# Reading a minibinder's interface with a Sphingobium integrase domain protein

The target is an integrase DNA-binding domain-containing protein from Sphingobium, possibly a single domain of it. Its site is a mostly helical surface with both hydrophobic and charged side chains.

Target sequence: MPLKELEVRYATKRSKDYKLADGQGLYLLVRPTGSRLWRMKYRFDGEEKLLSFGRYPEVTLAQARLRRAEAKLALARGEDPGPKAAAPIVSFEVAAQA

Starting minibinder, 66 residues: LSIAERIAIIAFYLYRRFRLKGKSYPYILAYNLYQAFRNGANERVLRAVLADLADAARALDADDDD

Computed backbone of the complex, before any changes:
Amino acid sequence: MPLKELEVRYATKRSKDYKLADGQGLYLLVRPTGSRLWRMKYRFDGEEKLLSFGRYPEVTLAQARLRRAEAKLALARGEDPGPKAAAPIVSFEVAAQA
Amino acid sequence: LSIAERIAIIAFYLYRRFRLKGKSYPYILAYNLYQAFRNGANERVLRAVLADLADAARALDADDDD
């Protein structure tokens, strides 16, 4: 099931890393330090790869989902959305203000 | 509604709602979704992106209604 905002907001640290999945490869990694990191698992050229979208709450659930959407469109074009192939990502804060 | 029609609806909504408010990123993604559709992208991918755009539009509206 997709994540709810409250599940993300109140995700508290544990003794080990744990993940809260949103689906389609997107998940929130909760570190023992309390850091909450957006990551996306994807496949390209038969290889499983990983994107980092940044830290909650600076990157909200909605913003992470938009970055997943952008990654999926790049994959649909046959492009790797990873750092070596990606154009600079426009800040969501800038897009939200503009 | 066909997928083309759904893409057009969300793109138009995001354009009007957020370009006039200076929020261009979600409508740029809707444009890129339309281009992916025209280029024959897999329908499952198009639907997944469309759902994410719709969710983002609802989240932005909720923030404005605060």
């Amino acid at each position: 099931m997709p994540l709810k905002e409250l599940e993300v907001r109140y995700a508290t640290k544990r003794s080990k890393d744990y993940k809260l999945a949103d689906g389609q490869g997107l998940y929130l990694l909760v570190r023992p330090t309390g850091s909450r990191l957006w990551r996306m698992k994807y496949r390209f050229d038969g290889e499983e790869k990983l994107l980092s979208f940044g830290r909650y709450p600076e990157v909200t659930l909605a913003q992470a989902r938009l970055r997943r959407a952008e990654a999926k469109l790049a994959l649909a074009r046959g492009e790797d959305p990873g750092p070596k192939a990606a154009a600079p990502i426009v800040s969501f804060e800038v897009a939200a203000q503009a | 509604l066909s997928i083309a029609e759904r893409i057009a609806i969300i793109a138009f909504y995001l354009y009007r709602r957020f370009r006039l408010k200076g929020k261009s990123y979600p409508y740029i993604l809707a444009y890129n979704l339309y281009q992916a559709f025209r280029n024959g992208a897999n329908e499952r991918v198009l639907r997944a992106v469309l759902a994410d755009l719709a969710d983002a539009a609802r989240a932005l509206d909720a923030d404005d209604d605060d």

All structures and binding outcomes here are computed, and none is an experimental finding.

Initially, the binder's Tyr25, Leu29 and Ala56 gather around target Leu66, with the first two also reaching target Glu70. Binder Val49 covers target Ala69 and shares target Leu73 with binder Leu33. Binder Val45 rests against target Lys72, and binder Asp52 forms a salt bridge with target Arg68.

Each step mutates the baseline, the best design so far. Residues belong to the binder unless marked as the target's.

## Step 1: N32D and V49A

Do N32D and V49A strengthen predicted binding?

Result: No, it weakens greatly. Asn32 in helix 2 only grazes target Leu73, whereas Val49 in helix 3 covers target Ala69 and Leu73. The variant has no reliable pose. Alanine may leave that hydrophobic patch uncovered, though the new charge could also matter.

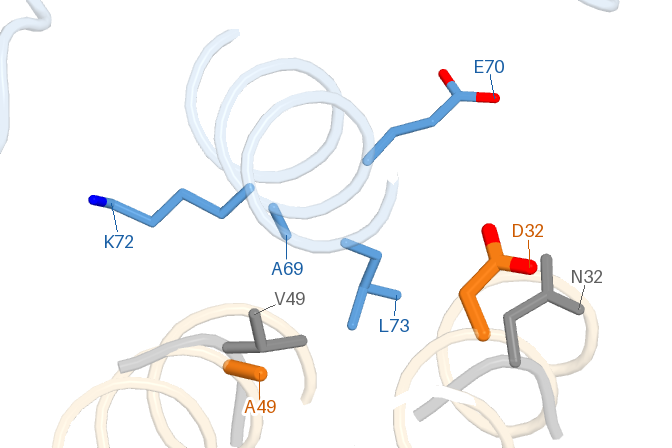
V49A and N32D overlaid on the baseline pose near target Ala69 and Leu73, with old side chains gray, new ones orange and target residues blue. Dashes in these pictures mark polar contacts in a single prediction; the discussion ignores those that don't recur across predictions.

## Step 2: K23V and V49F

Is a design with K23V and V49F predicted to bind better, worse or equally?

Result: Far worse. Loop residue Lys23 has no lasting target contact, while Val49 sits against target Ala69 and Leu73. No convincing complex emerges, perhaps because phenylalanine is too bulky there.

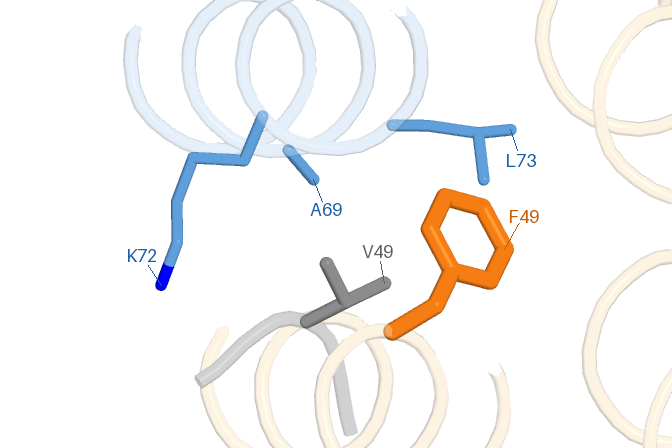
V49F beside target Ala69, Lys72 and Leu73.

## Step 3: I28Q

What happens to predicted affinity with I28Q?

Result: It falls. Ile28 in helix 2 has no regular partner on the target, yet with polar glutamine the binder's placement becomes uncertain. The contacts do not explain why.

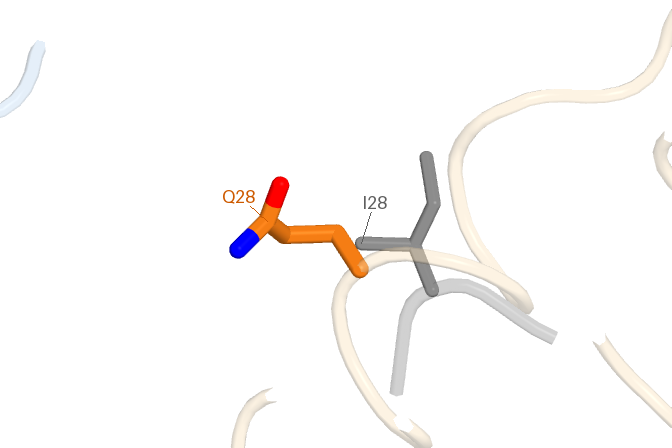
I28Q, with no target residue near enough to draw.

## Step 4: K21R and G22S

Is the K21R and G22S version expected to outperform the baseline?

Result: No, it is a much poorer binder in the model. Neither Lys21 in helix 1 nor Gly22 in the following loop holds the target, but the variant cannot be placed confidently. The turn may need glycine's backbone freedom.

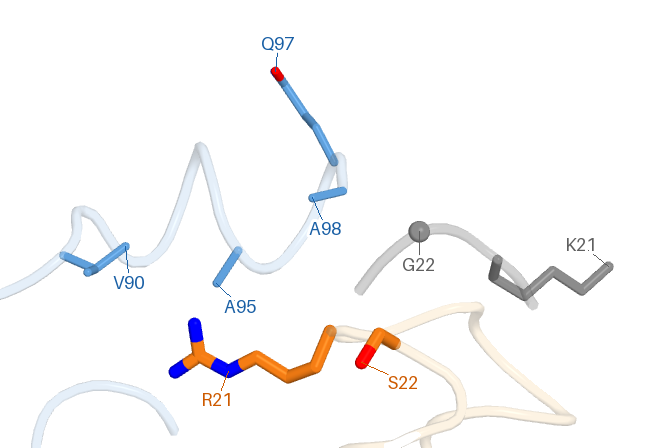
K21R and G22S overlaid on the baseline pose, with target Val90, Ala95, Gln97 and Ala98.

## Step 5: A48R and V49A

Do A48R and V49A bring stronger computed binding?

Result: No, it weakens sharply. In helix 3, Ala48 brushes target Gln24 and Lys72, and Val49 covers the hydrophobic patch. No dependable pose remains. Arginine might repel target Lys72, and alanine might give up packing.

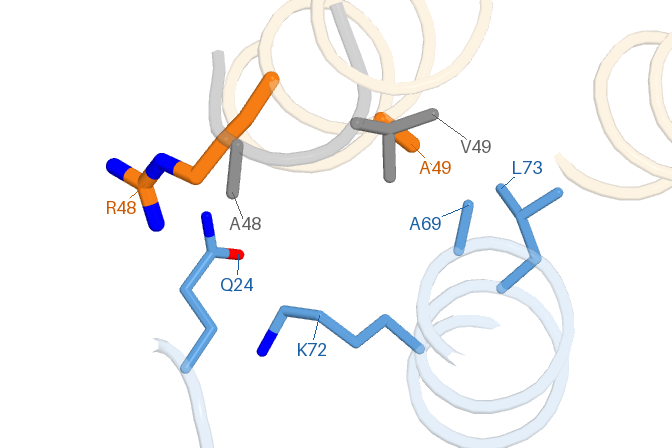
V49A and A48R near target Gln24, Ala69, Lys72 and Leu73.

## Step 6: Y25T and L29Q

How do Y25T and L29Q rate: better, worse or equivalent?

Result: A far worse predicted binder. Tyr25 in the loop and Leu29 in helix 2 both contact target Leu66 and Glu70. The variant's pose is unresolved, plausibly because threonine lacks tyrosine's reach and glutamine suits a hydrophobic neighbor poorly.

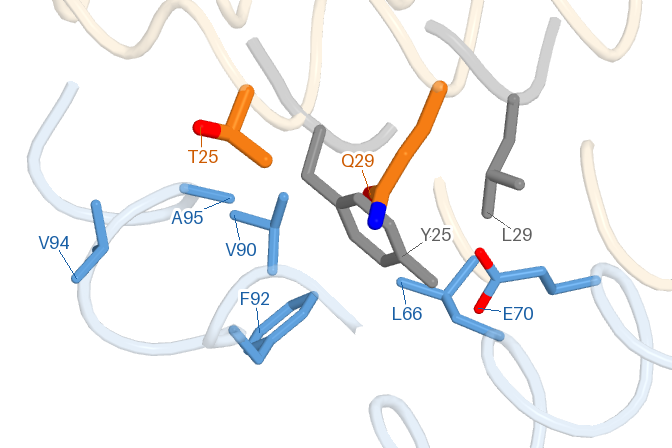
L29Q and Y25T overlaid on the baseline pose, with target residues including Leu66 and Glu70.

## Step 7: G22N and L33K

How does modelled affinity respond to G22N and L33K?

Result: It falls steeply. Gly22 has no steady contact, but Leu33 in helix 2 lies against target Leu73. The variant lacks a trustworthy pose. Burying lysine's charge there is probably costly, although the loop mutation may contribute.

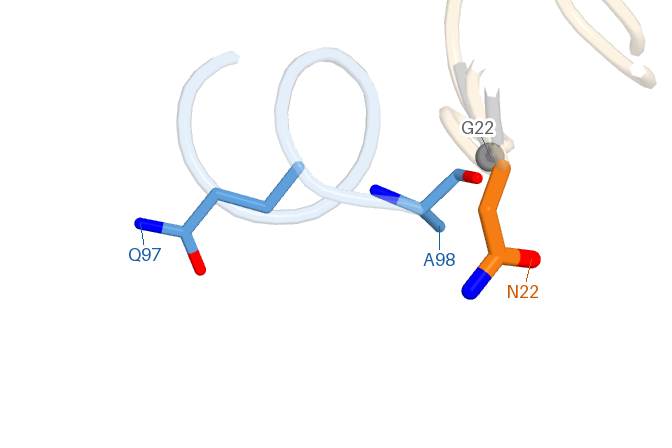
G22N overlaid on the baseline pose, with target Gln97 and Ala98.

## Step 8: L29V and V49A

Is the L29V and V49A version a better predicted binder?

Result: No, it is much poorer. Leu29 and Val49 together span target Leu66, Ala69, Glu70 and Leu73. Their replacements are nonpolar but smaller and yield no reliable pose, suggesting that hydrophobicity also needs sufficient reach.

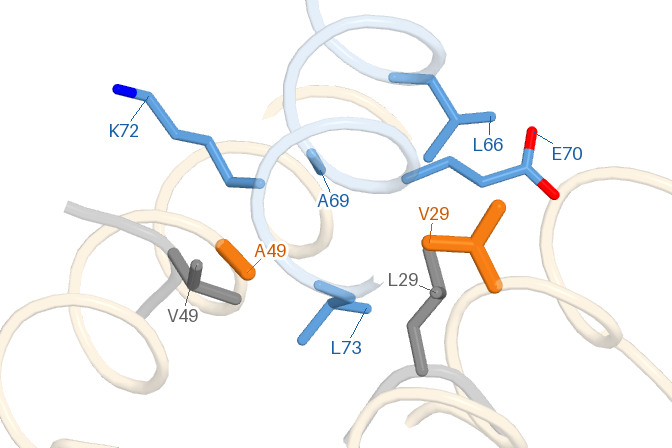
L29V and V49A facing target Leu66, Ala69, Glu70 and Leu73.

## Step 9: I28Q and A48D

Do I28Q and A48D strengthen predicted binding?

Result: Yes, it strengthens, and both enter the baseline. Position 28 still makes no steady contact. Where Ala48 only skims the surface, Asp48 rests on target Gln24 and forms a salt bridge with target Lys72. Since I28Q alone fares worse, the gain points to A48D, probably through charge pairing.

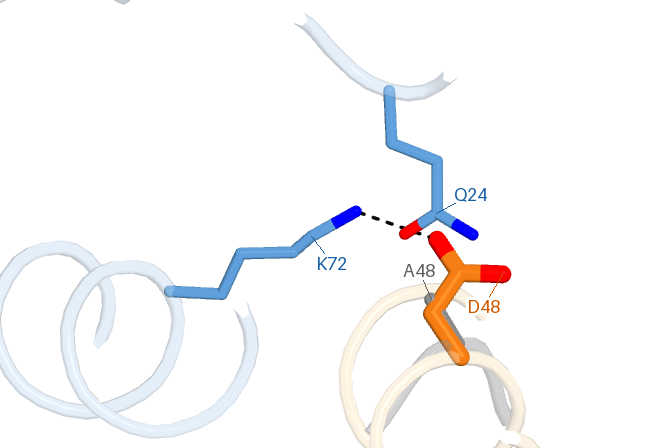
A48D with target Gln24 and Lys72.

## Step 10: P26I and L53I

Do P26I and L53I make a better, worse or equivalent binder in the model?

Result: A better one, and both are kept. In the loop, Ile26 packs against target Leu66, which Pro26 only grazes. Position 53 in helix 3 touches that leucine lightly before and after. Added hydrophobic contact may help, but neither mutation is tested alone.

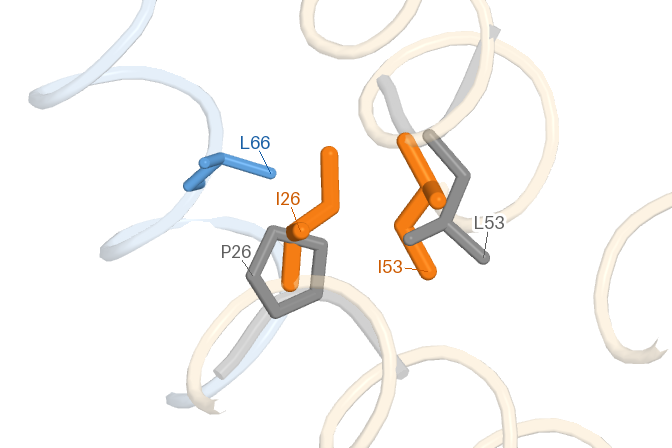
P26I and L53I near target Leu66, with the old binder overlaid on the new pose.

## Step 11: L29R and A56D

What happens to expected affinity with L29R and A56D?

Result: It drops heavily. Leu29 and helix 3's Ala56 both lean on target Leu66, and the variant finds no convincing placement. Two charged side chains probably make poor neighbors for that leucine.

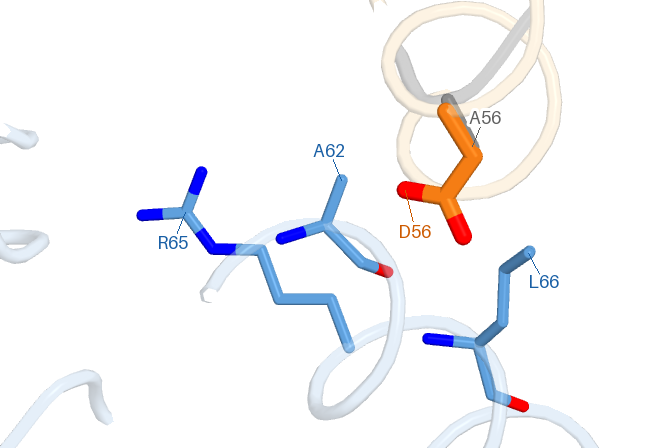
A56D overlaid on the baseline pose, with target Ala62, Arg65 and Leu66.

## Step 12: Y27F and L33F

Is the Y27F and L33F version predicted to beat the baseline?

Result: No, it is far poorer. In helix 2, position 27 remains without a steady contact, and Phe33 meets target Leu73 as leucine does. Leu29 even adds contact with target Ala69, so the contacts leave this loss unexplained.

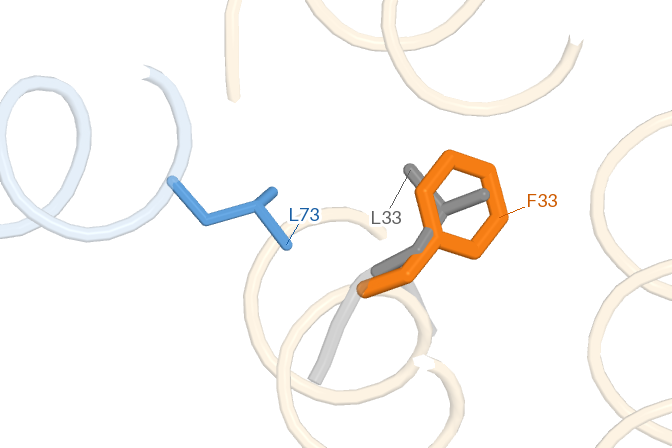
L33F beside target Leu73.

## Step 13: F37A

Does F37A bring stronger modelled binding?

Result: Yes, and it joins the baseline. Neither side chain at this helix 2 position holds the target, but Leu29 gains packing against target Ala69. Removing the large ring may let the helix settle differently, an indirect effect.

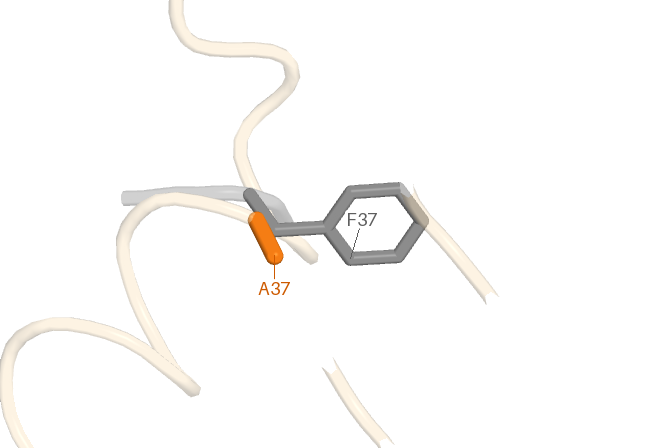
F37A, with no target residue near enough to draw.

## Step 14: V45E and A56V

With V45E and A56V, is predicted binding better, worse or unchanged?

Result: Much worse. In the baseline's helix 3, Val45 now just brushes target Lys72, while Ala56 sits against target Leu66. Although glutamate could in principle pair with lysine, no dependable pose results. Crowding by branched Val56 is one possible cause.

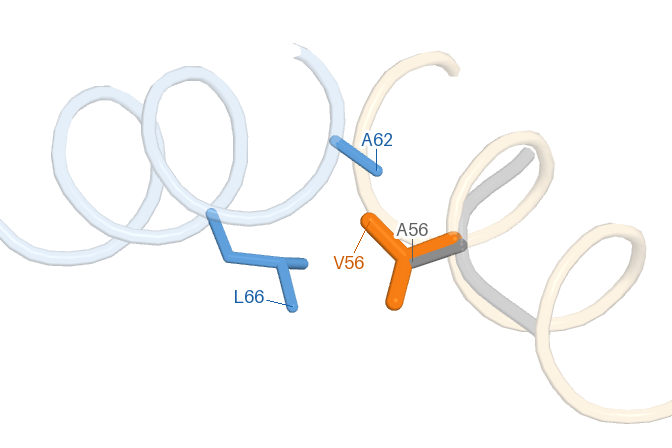
A56V overlaid on the baseline pose, with target Ala62 and Leu66.

## Step 15: Y25H and L29M

Where does computed affinity go with Y25H and L29M?

Result: It falls a long way. His25 still touches target Leu66, but loses tyrosine's hydrogen bond to that residue's backbone and its hydrogen bond and packing with target Glu70. Met29 keeps target Ala69 and Glu70 but releases target Leu66. Either set of losses could be responsible.

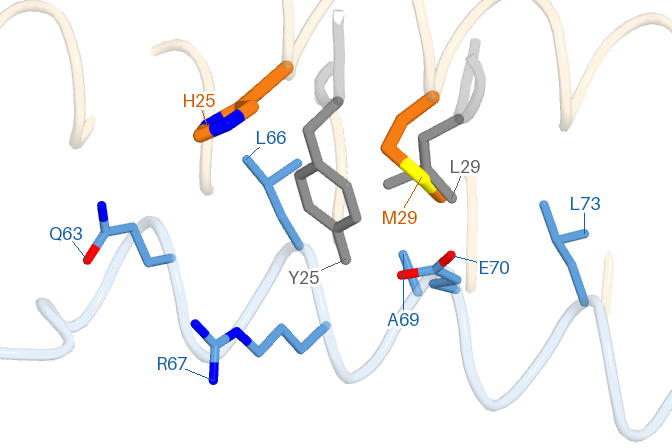
L29M and Y25H with target residues including Leu66, Ala69 and Glu70.

## Step 16: L20R and I26P

Is the L20R and I26P version expected to bind better?

Result: Yes, and both carry forward. Position 20 in helix 1 has no steady contact either way. Ile26 has by now lost its hold on target Leu66, and the restored proline packs there. Meanwhile, Tyr25 loses its packing on that leucine and its hydrogen bonds to the target. Proline may stiffen the loop, or arginine may suit an exposed position; the two cannot be separated.

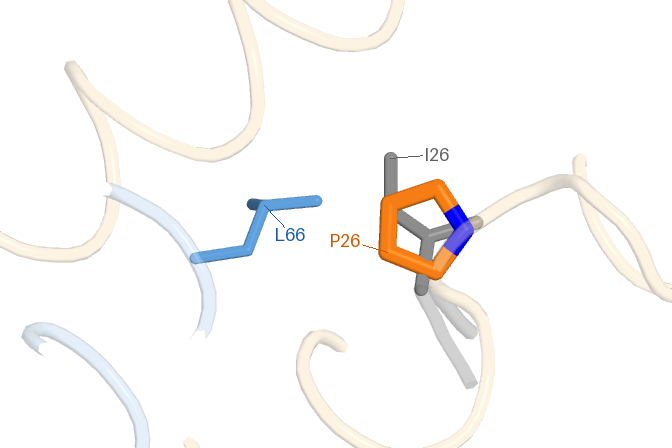
I26P beside target Leu66.

## Step 17: L29K and L33V

Do L29K and L33V tighten predicted binding?

Result: No, it weakens greatly. Leu29 spans target Leu66, Ala69 and Glu70, and Leu33 meets target Leu73. The variant cannot be positioned reliably. Any attraction between lysine and target Glu70 seems insufficient to replace the two leucines' packing.

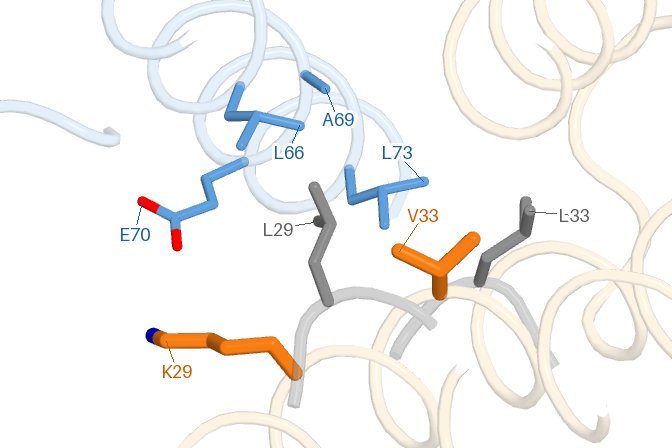
L29K and L33V overlaid on the baseline pose, with target Leu66, Ala69, Glu70 and Leu73.

## Step 18: P26F and V49I

How do P26F and V49I compare: better, worse or equivalent?

Result: A far worse predicted binder. Phe26 retains target Leu66, and Ile49 adds target Lys72 to valine's contacts. Tyr25 re-engages target Leu66 and Glu70, while Val45 loses target Lys72. The larger side chains may strain the fit, but the contacts offer no clear explanation.

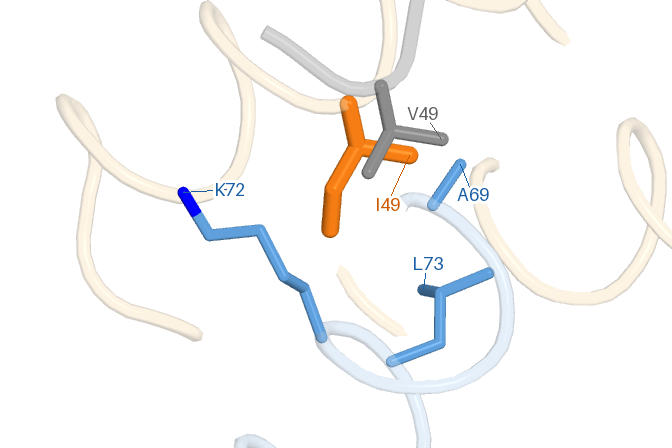
V49I with target Ala69, Lys72 and Leu73.

## Step 19: D52S

What happens to predicted affinity with D52S?

Result: It falls sharply. In helix 3, Asp52's salt bridge with target Arg68 gives way to a serine hydrogen bond, plus contact with target Ala69. The binder shifts: Phe18 replaces Pro26 and Leu29 on target Leu66, Val45 moves from target Lys72 to target Ala76, and Val49 picks up that lysine. This single mutation suggests that the charge pair helps align the whole interface.

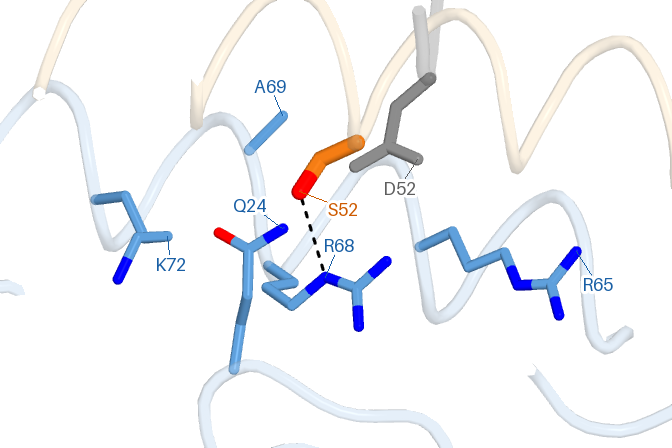
D52S with target residues including Arg68, Ala69 and Lys72.

## The resulting design

The best design overall comes from step 16 and is predicted to bind far better than the start. It carries L20R, I28Q, F37A, A48D and L53I, with proline back at position 26, and its interface is modelled with confidence.

Final sequence: LSIAERIAIIAFYLYRRFRRKGKSYPYQLAYNLYQAARNGANERVLRDVLADIADAARALDADDDD

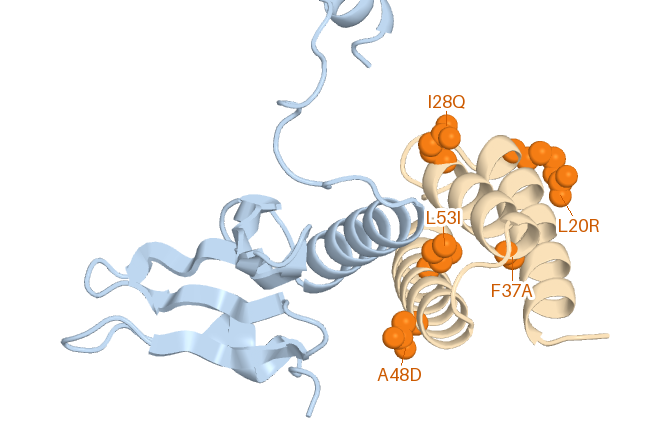
The whole final complex, with the target pale blue, the binder pale orange and side chains that differ from the start as orange spheres.

## What this target wants from a binder

The predictions favor a closely fitted nonpolar center. Pro26, Leu29 and Ala56 surround target Leu66, while Leu29, Leu33 and Val49 between them cover target Ala69, Glu70 and Leu73. Val45 rests against target Lys72.

Beside that center, they favor acidic side chains: Asp48 for target Lys72 and Gln24, and Asp52 for target Arg68. These have the clearest support, because comparisons isolate each. Away from direct contact, alanine is preferred to phenylalanine at position 37.

The predictions disfavor removing the charge at position 52, putting polar or charged groups in the center, and resizing Leu29, Leu33, Val49 or Ala56. Variants that replace Gly22 or Tyr25 also fare badly. Apart from position 52, these warnings rest on paired mutations, so each position's share remains uncertain.